# Mutational analysis of a minibinder against a DUF7674 domain-containing protein

The target was a DUF7674 domain-containing protein from Gemmatimonadota.

Target sequence: MSSFLESTLLSSCPDLRESWQAHRRSFGPGEEPDDQMLLDAVRRHVLGLLAAGRAAEFSRFARALERLIGEADPILYDLLREGLLRPLARDVREAGVEPSCVAPYLGARTSLAWPKEP

Starting binder: SKESEEKALAEMFQNAPELVAQNPESEKALKQIRKEAKEMGLSHDDIFEVILYLYALLKEREKQQ

Predicted starting complex, target first:
Amino acid sequence: MSSFLESTLLSSCPDLRESWQAHRRSFGPGEEPDDQMLLDAVRRHVLGLLAAGRAAEFSRFARALERLIGEADPILYDLLREGLLRPLARDVREAGVEPSCVAPYLGARTSLAWPKEP
Amino acid sequence: SKESEEKALAEMFQNAPELVAQNPESEKALKQIRKEAKEMGLSHDDIFEVILYLYALLKEREKQQ
């Protein structure tokens, strides 16, 4: 588990942090969640924010995401793009969330990394 | 199948309150329900959902003690 990834995302999603720590405690000795499990939990949480119209909280996440993308090496960048952005964009589209609920909050680097629309 | 996954998830939600009652130590309850969810073949997302529910039950128990 990347501690930079986890700390950055969870600090931007404080309501998720407590639930995520409970998830960590469910693992046995010598077991840990992987990065993709964290990204899946963040994606689910963020989709919920969007569905509930909690724009300020989504904006806080988007700022943290922009920092992550800007500081990412190629391995982390691919993980964020393929493990978070692509599935999130799919979920947003499938949930019928309007683009105006998402696009204005994305930073420049996040916008470039976001899956291209058809 | 989607129906099989939904049935397994529903079963885990049904089992959670008794699992809490059987495990006075919260950490043991968390570990036990994750083990059972894995044995049922739940996806990582569904396991997280089950953990969230169990955690809410544990928090409620703590308030009542």

None of these binders was made or assayed, and all structures and binding effects are computed predictions.

## 1. Position 27

Mutating glutamate 27 to aspartate, in the binder's second helix, was predicted to be strongly beneficial. Glu27 had rested against target Arg25 and formed a salt bridge with it. Aspartate kept the bridge, while binder Lys31 gained contact with target Phe27. The shorter acid may have held the charge pair with less flexibility. The mutation was carried forward.

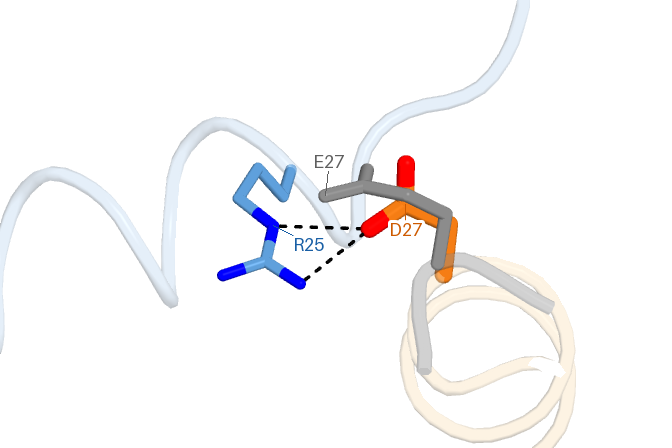
Glutamate 27 to aspartate beside target Arg25, with the old side chain gray, the new one orange and target residues blue. Throughout, dashed lines are the polar contacts of just the one model drawn; the text follows the consensus of the predictions, so the two can differ.

## 2. Position 31

Changing lysine 31 to threonine was expected to hurt. This second-helix lysine had hydrogen-bonded to the backbone of target Arg25 and lain against Ser26 and Phe27. Threonine retained only Ser26, probably for lack of reach, and was discarded.

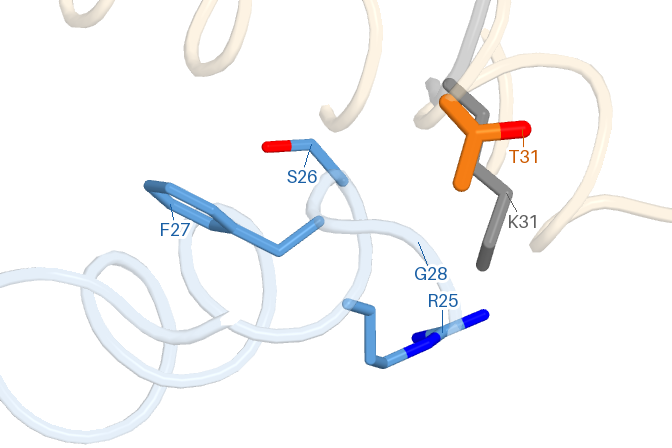
Lysine 31 to threonine, with target Arg25, Ser26, Phe27 and Gly28.

## 3. Positions 27 and 49

Together, aspartate 27 to glutamate and glutamate 49 to glutamine were predicted to be strongly deleterious. Asp27 had paired with target Arg25, and Glu49, in the third helix, with target Arg44. The variant could not be placed reliably on the target. Undoing the first round's mutation plausibly contributed, but the two effects were not separated.

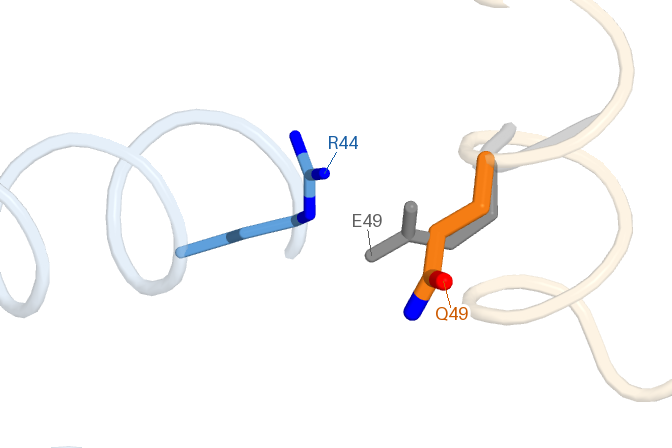
Glutamate 49 to glutamine near target Arg44, with the variant laid onto the earlier pose.

## 4. Position 44

A large penalty was predicted for histidine 44 to valine, in the third helix. The histidine had leaned on target Met37, and without it the binding mode became uncertain. A short, branched side chain may be a poor substitute for a flat ring against methionine.

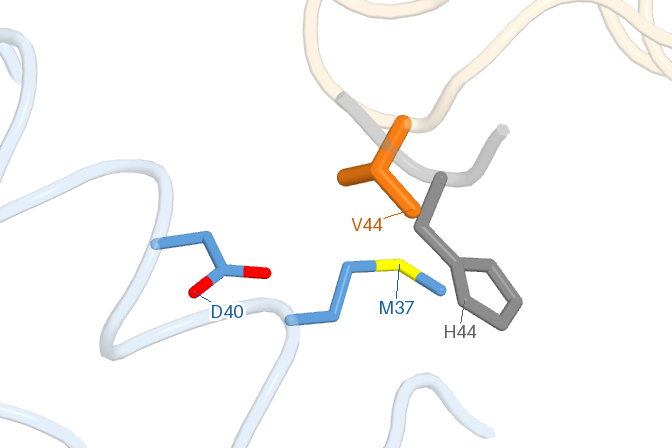
Histidine 44 to valine, with target Met37 and Asp40.

## 5. Position 34

Arginine 34 to lysine was expected to hurt badly. From the second helix, Arg34 had hydrogen-bonded to target His23 and lain across Ser26 and Phe27. Lysine preserved the charge but yielded no dependable complex, suggesting that arginine's broad, hydrogen-bonding guanidinium group mattered.

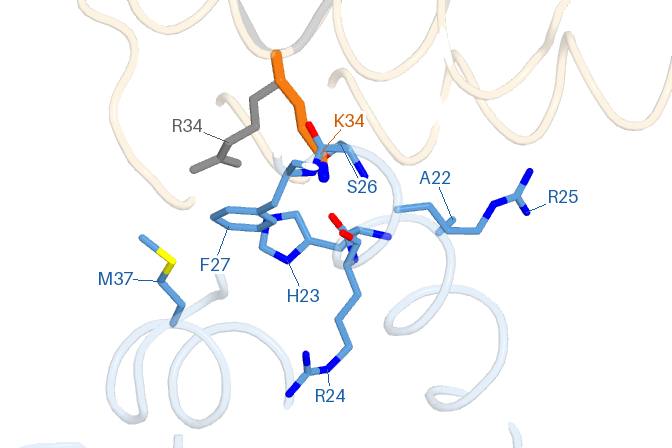
Arginine 34 to lysine near target His23, Ser26 and Phe27, with the variant laid onto the earlier pose.

## 6. Position 55

Replacing tyrosine 55 with histidine, in the third helix, was predicted to be beneficial. Histidine lost tyrosine's hydrogen bond to target Glu18 but stayed against Glu18 and Ala22. Elsewhere, binder Leu30 reached Ala22 and binder Lys59 settled against Glu18, although Lys31 left target Phe27. The smaller ring may have let the helices sit more snugly. This variant became the best design so far.

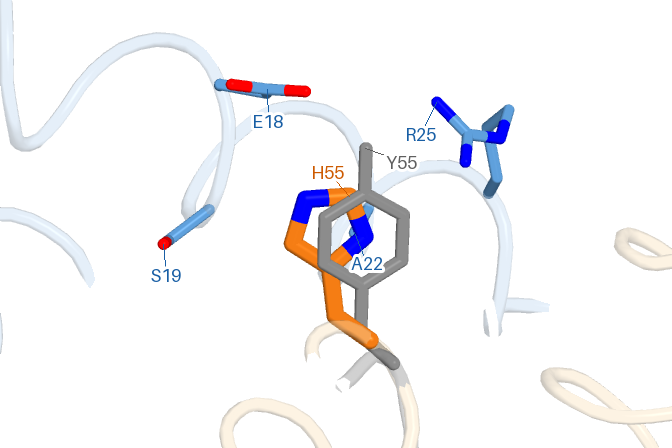
Tyrosine 55 to histidine, with target Glu18, Ser19, Ala22 and Arg25.

## 7. Position 51

Isoleucine 51 to valine was predicted to be neutral. Both side chains met target His23 and Ser26 from the third helix, so the lost methyl group appeared dispensable. Binder Phe48 gained contact with target Trp20, while binder Leu30 lost target Ala22. Isoleucine was retained.

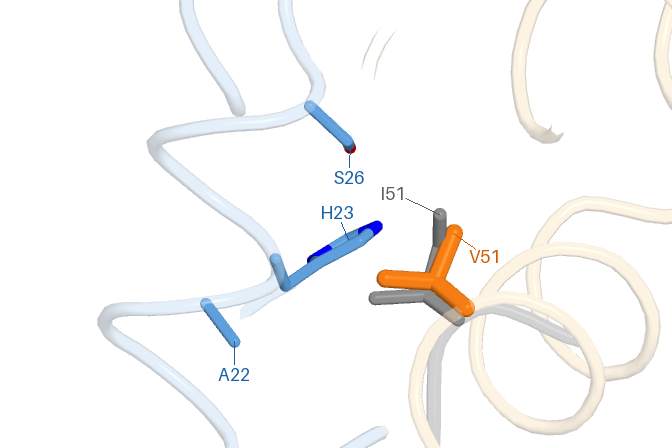
Isoleucine 51 to valine, with target Ala22, His23 and Ser26.

## 8. Positions 31 and 34

The combination of lysine 31 to asparagine and arginine 34 to serine was expected to hurt. The binder shifted, with Asn31 hydrogen-bonding to target Arg25 and Ser34 to the backbone of target Ala22. The original residues' packing against target Ser26 and Phe27 disappeared, as did the Asp27 salt bridge and Leu30's contacts with target Arg25 and Ser26.

Binder His44 now reached target His23 and Phe27, and binder Ile47 reached Ser26, but this apparently did not compensate. Neither mutation could be blamed individually, and both were dropped.

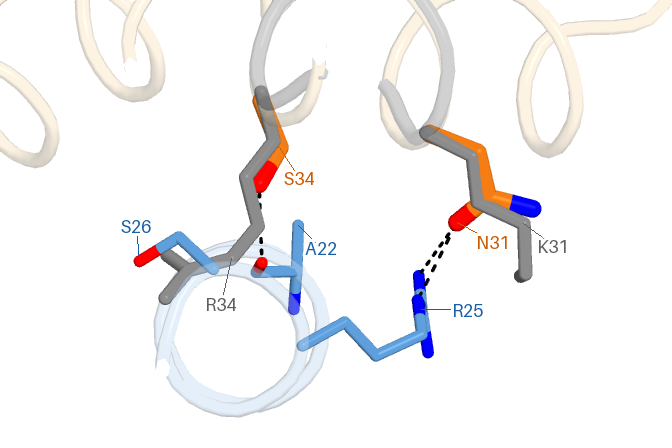
Arginine 34 to serine and lysine 31 to asparagine near target Ala22, Arg25 and Ser26, with the old binder laid onto the new pose.

## 9. Positions 36 and 52

Glutamate 36 to glutamine, paired with leucine 52 to valine, was expected to help. Position 36, in the second helix, made no lasting target contact in either form. In the third helix, Leu52 had pressed against target Ser19, which valine only grazed, and binder Phe48 gained contacts with target Leu16, Ser19 and Trp20. The smaller neighbor may have made room for the ring, although neither mutation was tried alone. Both entered the best design so far.

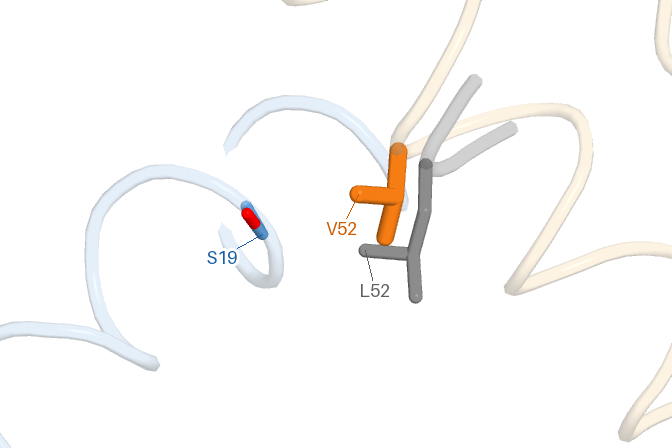
Leucine 52 to valine beside target Ser19.

## 10. Position 15

No appreciable effect was predicted for asparagine 15 to valine. Neither residue engaged the target consistently from this first-helix position, and the mutation was not kept.

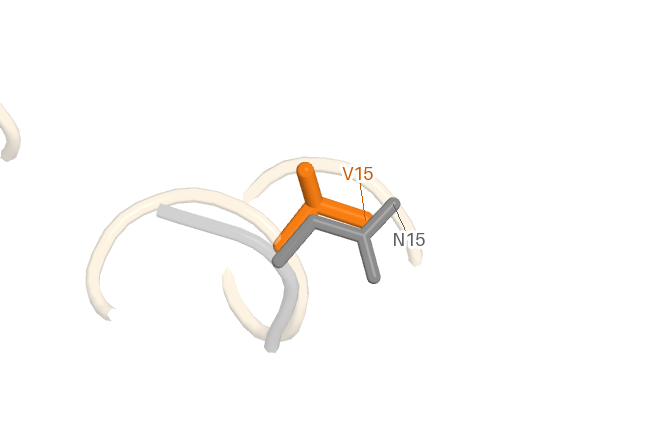
Asparagine 15 to valine, with no target residue close enough to draw.

## 11. Position 51

Isoleucine 51 to phenylalanine was predicted to be highly deleterious. Ile51 had by then been sitting against target Ala22 and His23, whereas the variant had no well-defined placement. Since valine had been tolerated, the aromatic ring was probably too bulky for this stretch of target helix.

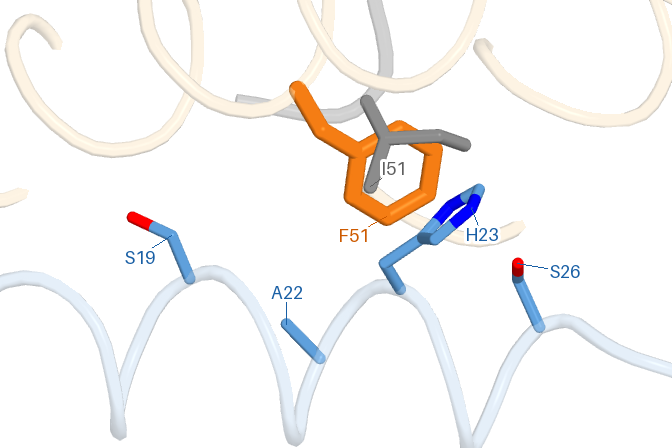
Isoleucine 51 to phenylalanine, with target Ser19, Ala22, His23 and Ser26.

## 12. Position 62

Shortening glutamate 62 to aspartate was predicted to be neutral. Near the end of the third helix, neither acid had a steady partner on the target, and glutamate stayed.

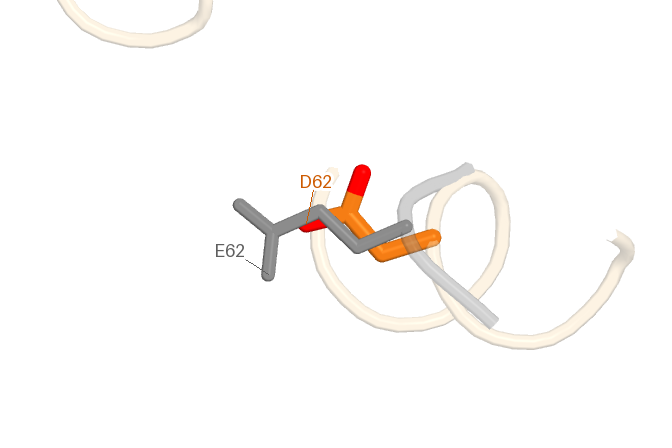
Glutamate 62 to aspartate, with no target residue within drawing range.

## 13. Position 47

Isoleucine 47 to valine was expected neither to help nor to hurt. Although it adjoined Phe48 in the binder's third helix, this position had no persistent target contact with either side chain. The best design so far was unchanged.

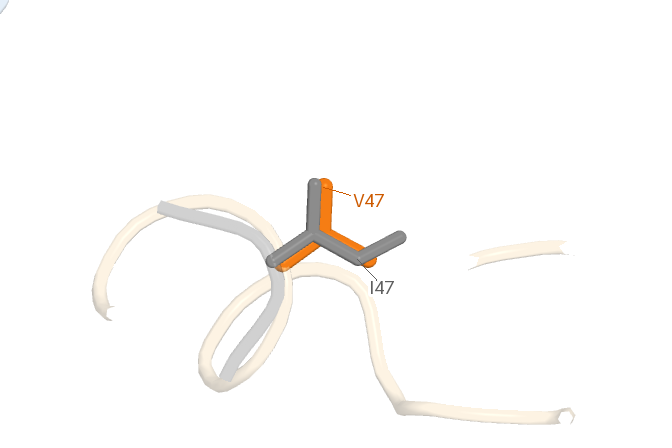
Isoleucine 47 to valine, with no target residue near enough to show.

## 14. Positions 30 and 45

Leucine 30 to isoleucine, together with aspartate 45 to tyrosine, was expected to hurt severely. Leu30, in the second helix, had covered target Ala22, Arg25 and Ser26, while Asp45, in the third, had lain near the like charge of target Asp40. Removing that apparent repulsion might have seemed useful, yet no reliable complex emerged. Either altered branching at 30 or added bulk at 45 could have been responsible.

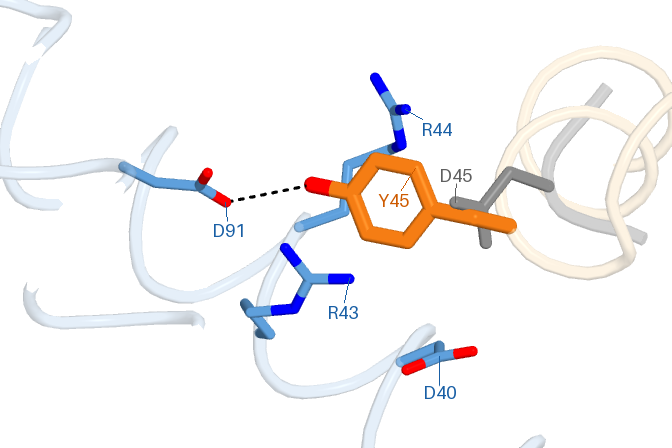
Aspartate 45 to tyrosine, with target Asp40, Arg43, Arg44 and Asp91.

## 15. Positions 30 and 46

A strongly deleterious effect was predicted for leucine 30 to isoleucine with aspartate 46 to tyrosine. Isoleucine kept leucine's contacts with target Ala22, Arg25 and Ser26, and third-helix position 46 only brushed target Arg44 in either form. Binder Lys31 even gained a hydrogen bond to the backbone of target Phe27. The contacts did not explain the loss. Isoleucine 30 was common to this round and the previous one, making it suspect, but it was never examined alone.

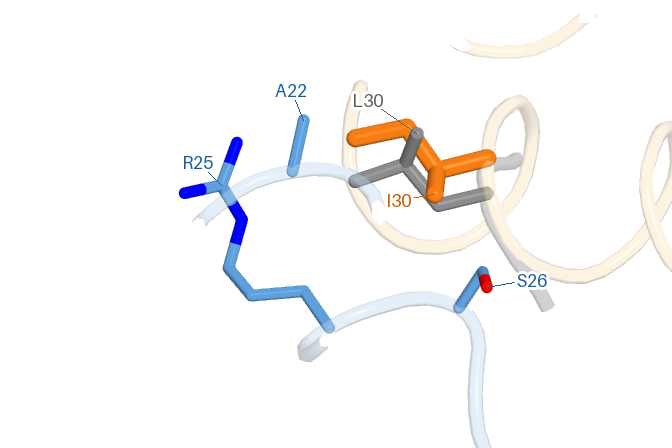
Leucine 30 to isoleucine, with target Ala22, Arg25 and Ser26.

## 16. Position 48

Phenylalanine 48 to leucine was expected to hurt substantially. From the third helix, the ring had nestled among target Leu16, Ser19, Trp20, His23 and Ala41. Leucine reached only His23 and Ala41, and presumably left this partly hydrophobic pocket underfilled.

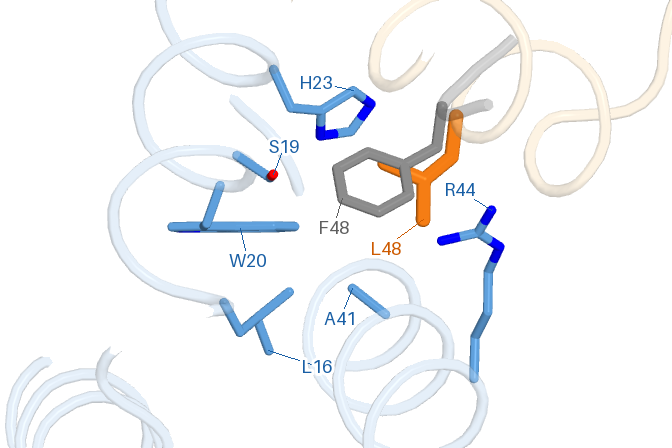
Phenylalanine 48 to leucine, with target Leu16, Ser19, Trp20, His23, Ala41 and Arg44.

## 17. Position 49

The mutation of glutamate 49 to leucine was predicted to be neutral. Leucine gave up the salt bridge to target Arg44 but still lay against that side chain. Nonpolar contact thus appeared sufficient, and lost charge alone was an unlikely explanation for round 3. Glutamate was kept.

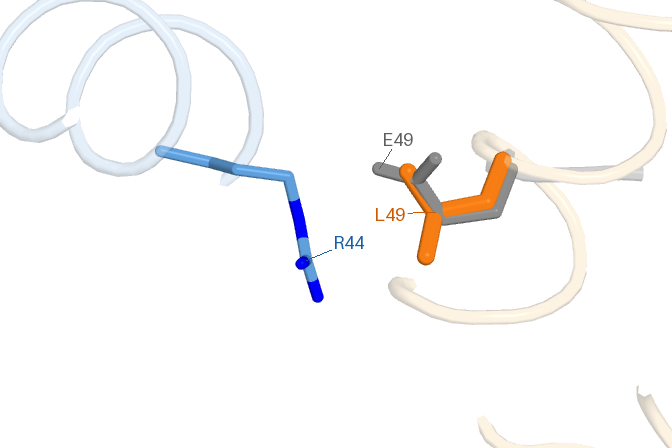
Glutamate 49 to leucine beside target Arg44.

## 18. Position 34

Arginine 34 to phenylalanine was predicted to be severely deleterious. Arginine had hydrogen-bonded to target His23 and rested on Ser26 and Phe27, but the variant could not be positioned with confidence. Lysine had offered charge and phenylalanine a flat surface, so the site may favor arginine's combination of these with hydrogen bonding.

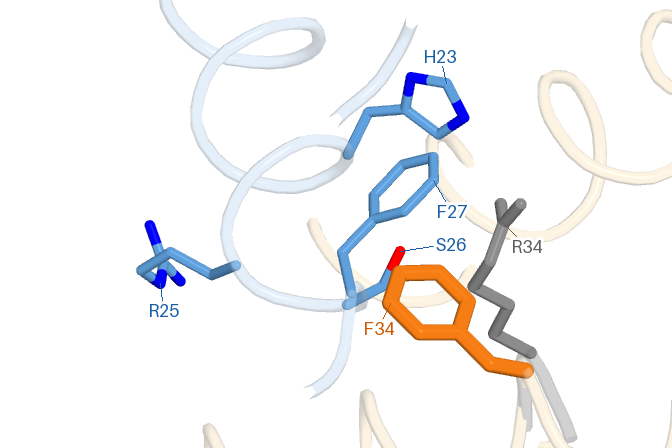
Arginine 34 to phenylalanine near target His23, Arg25, Ser26 and Phe27, with the variant laid onto the earlier pose.

## The final design and the target's preferences

The best design overall came from round 9 and carried glutamate 27 to aspartate, glutamate 36 to glutamine, leucine 52 to valine and tyrosine 55 to histidine. It was predicted to bind far better than the starting binder, through a confidently modelled interface.

Final binder: SKESEEKALAEMFQNAPELVAQNPESDKALKQIRKQAKEMGLSHDDIFEVIVYLHALLKEREKQQ

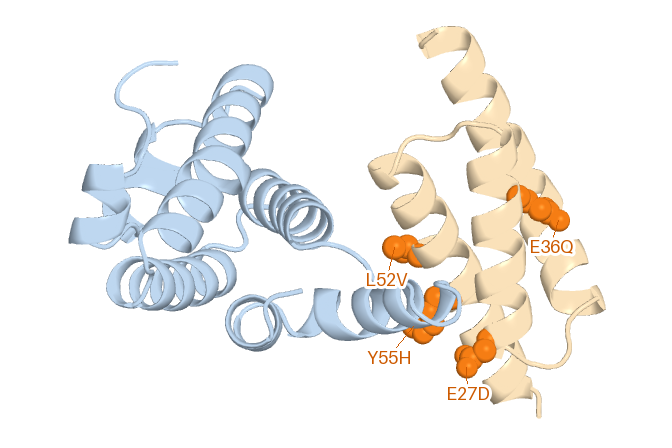
The final complex, with the target pale blue, the binder pale orange and side chains that differ from the start as orange spheres.

The predictions favored an interface carried by the binder's second and third helices. On the second, they preferred a short acid at 27 against target Arg25, a long lysine at 31 reaching the Arg25 backbone, and arginine at 34 against target His23, Ser26 and Phe27. Leucine remained the safer choice at 30.

On the third helix, they favored phenylalanine at 48 in the pocket by target Trp20, histidine at 44 against target Met37, and a compact aliphatic residue at 51. Histidine was preferred to tyrosine at 55, beside target Glu18, which also formed a salt bridge with binder Lys59. Valine at 52 was favored only in company with glutamine at 36, and position 49 accepted either glutamate or leucine against target Arg44.

The predictions argued against shrinking residues 31, 44 or 48, replacing Arg34, placing a bulky ring at 51, or combining isoleucine at 30 with tyrosine at 45 or 46. The mutations tried away from the interface, at 15, 47 and 62, offered no expected gain.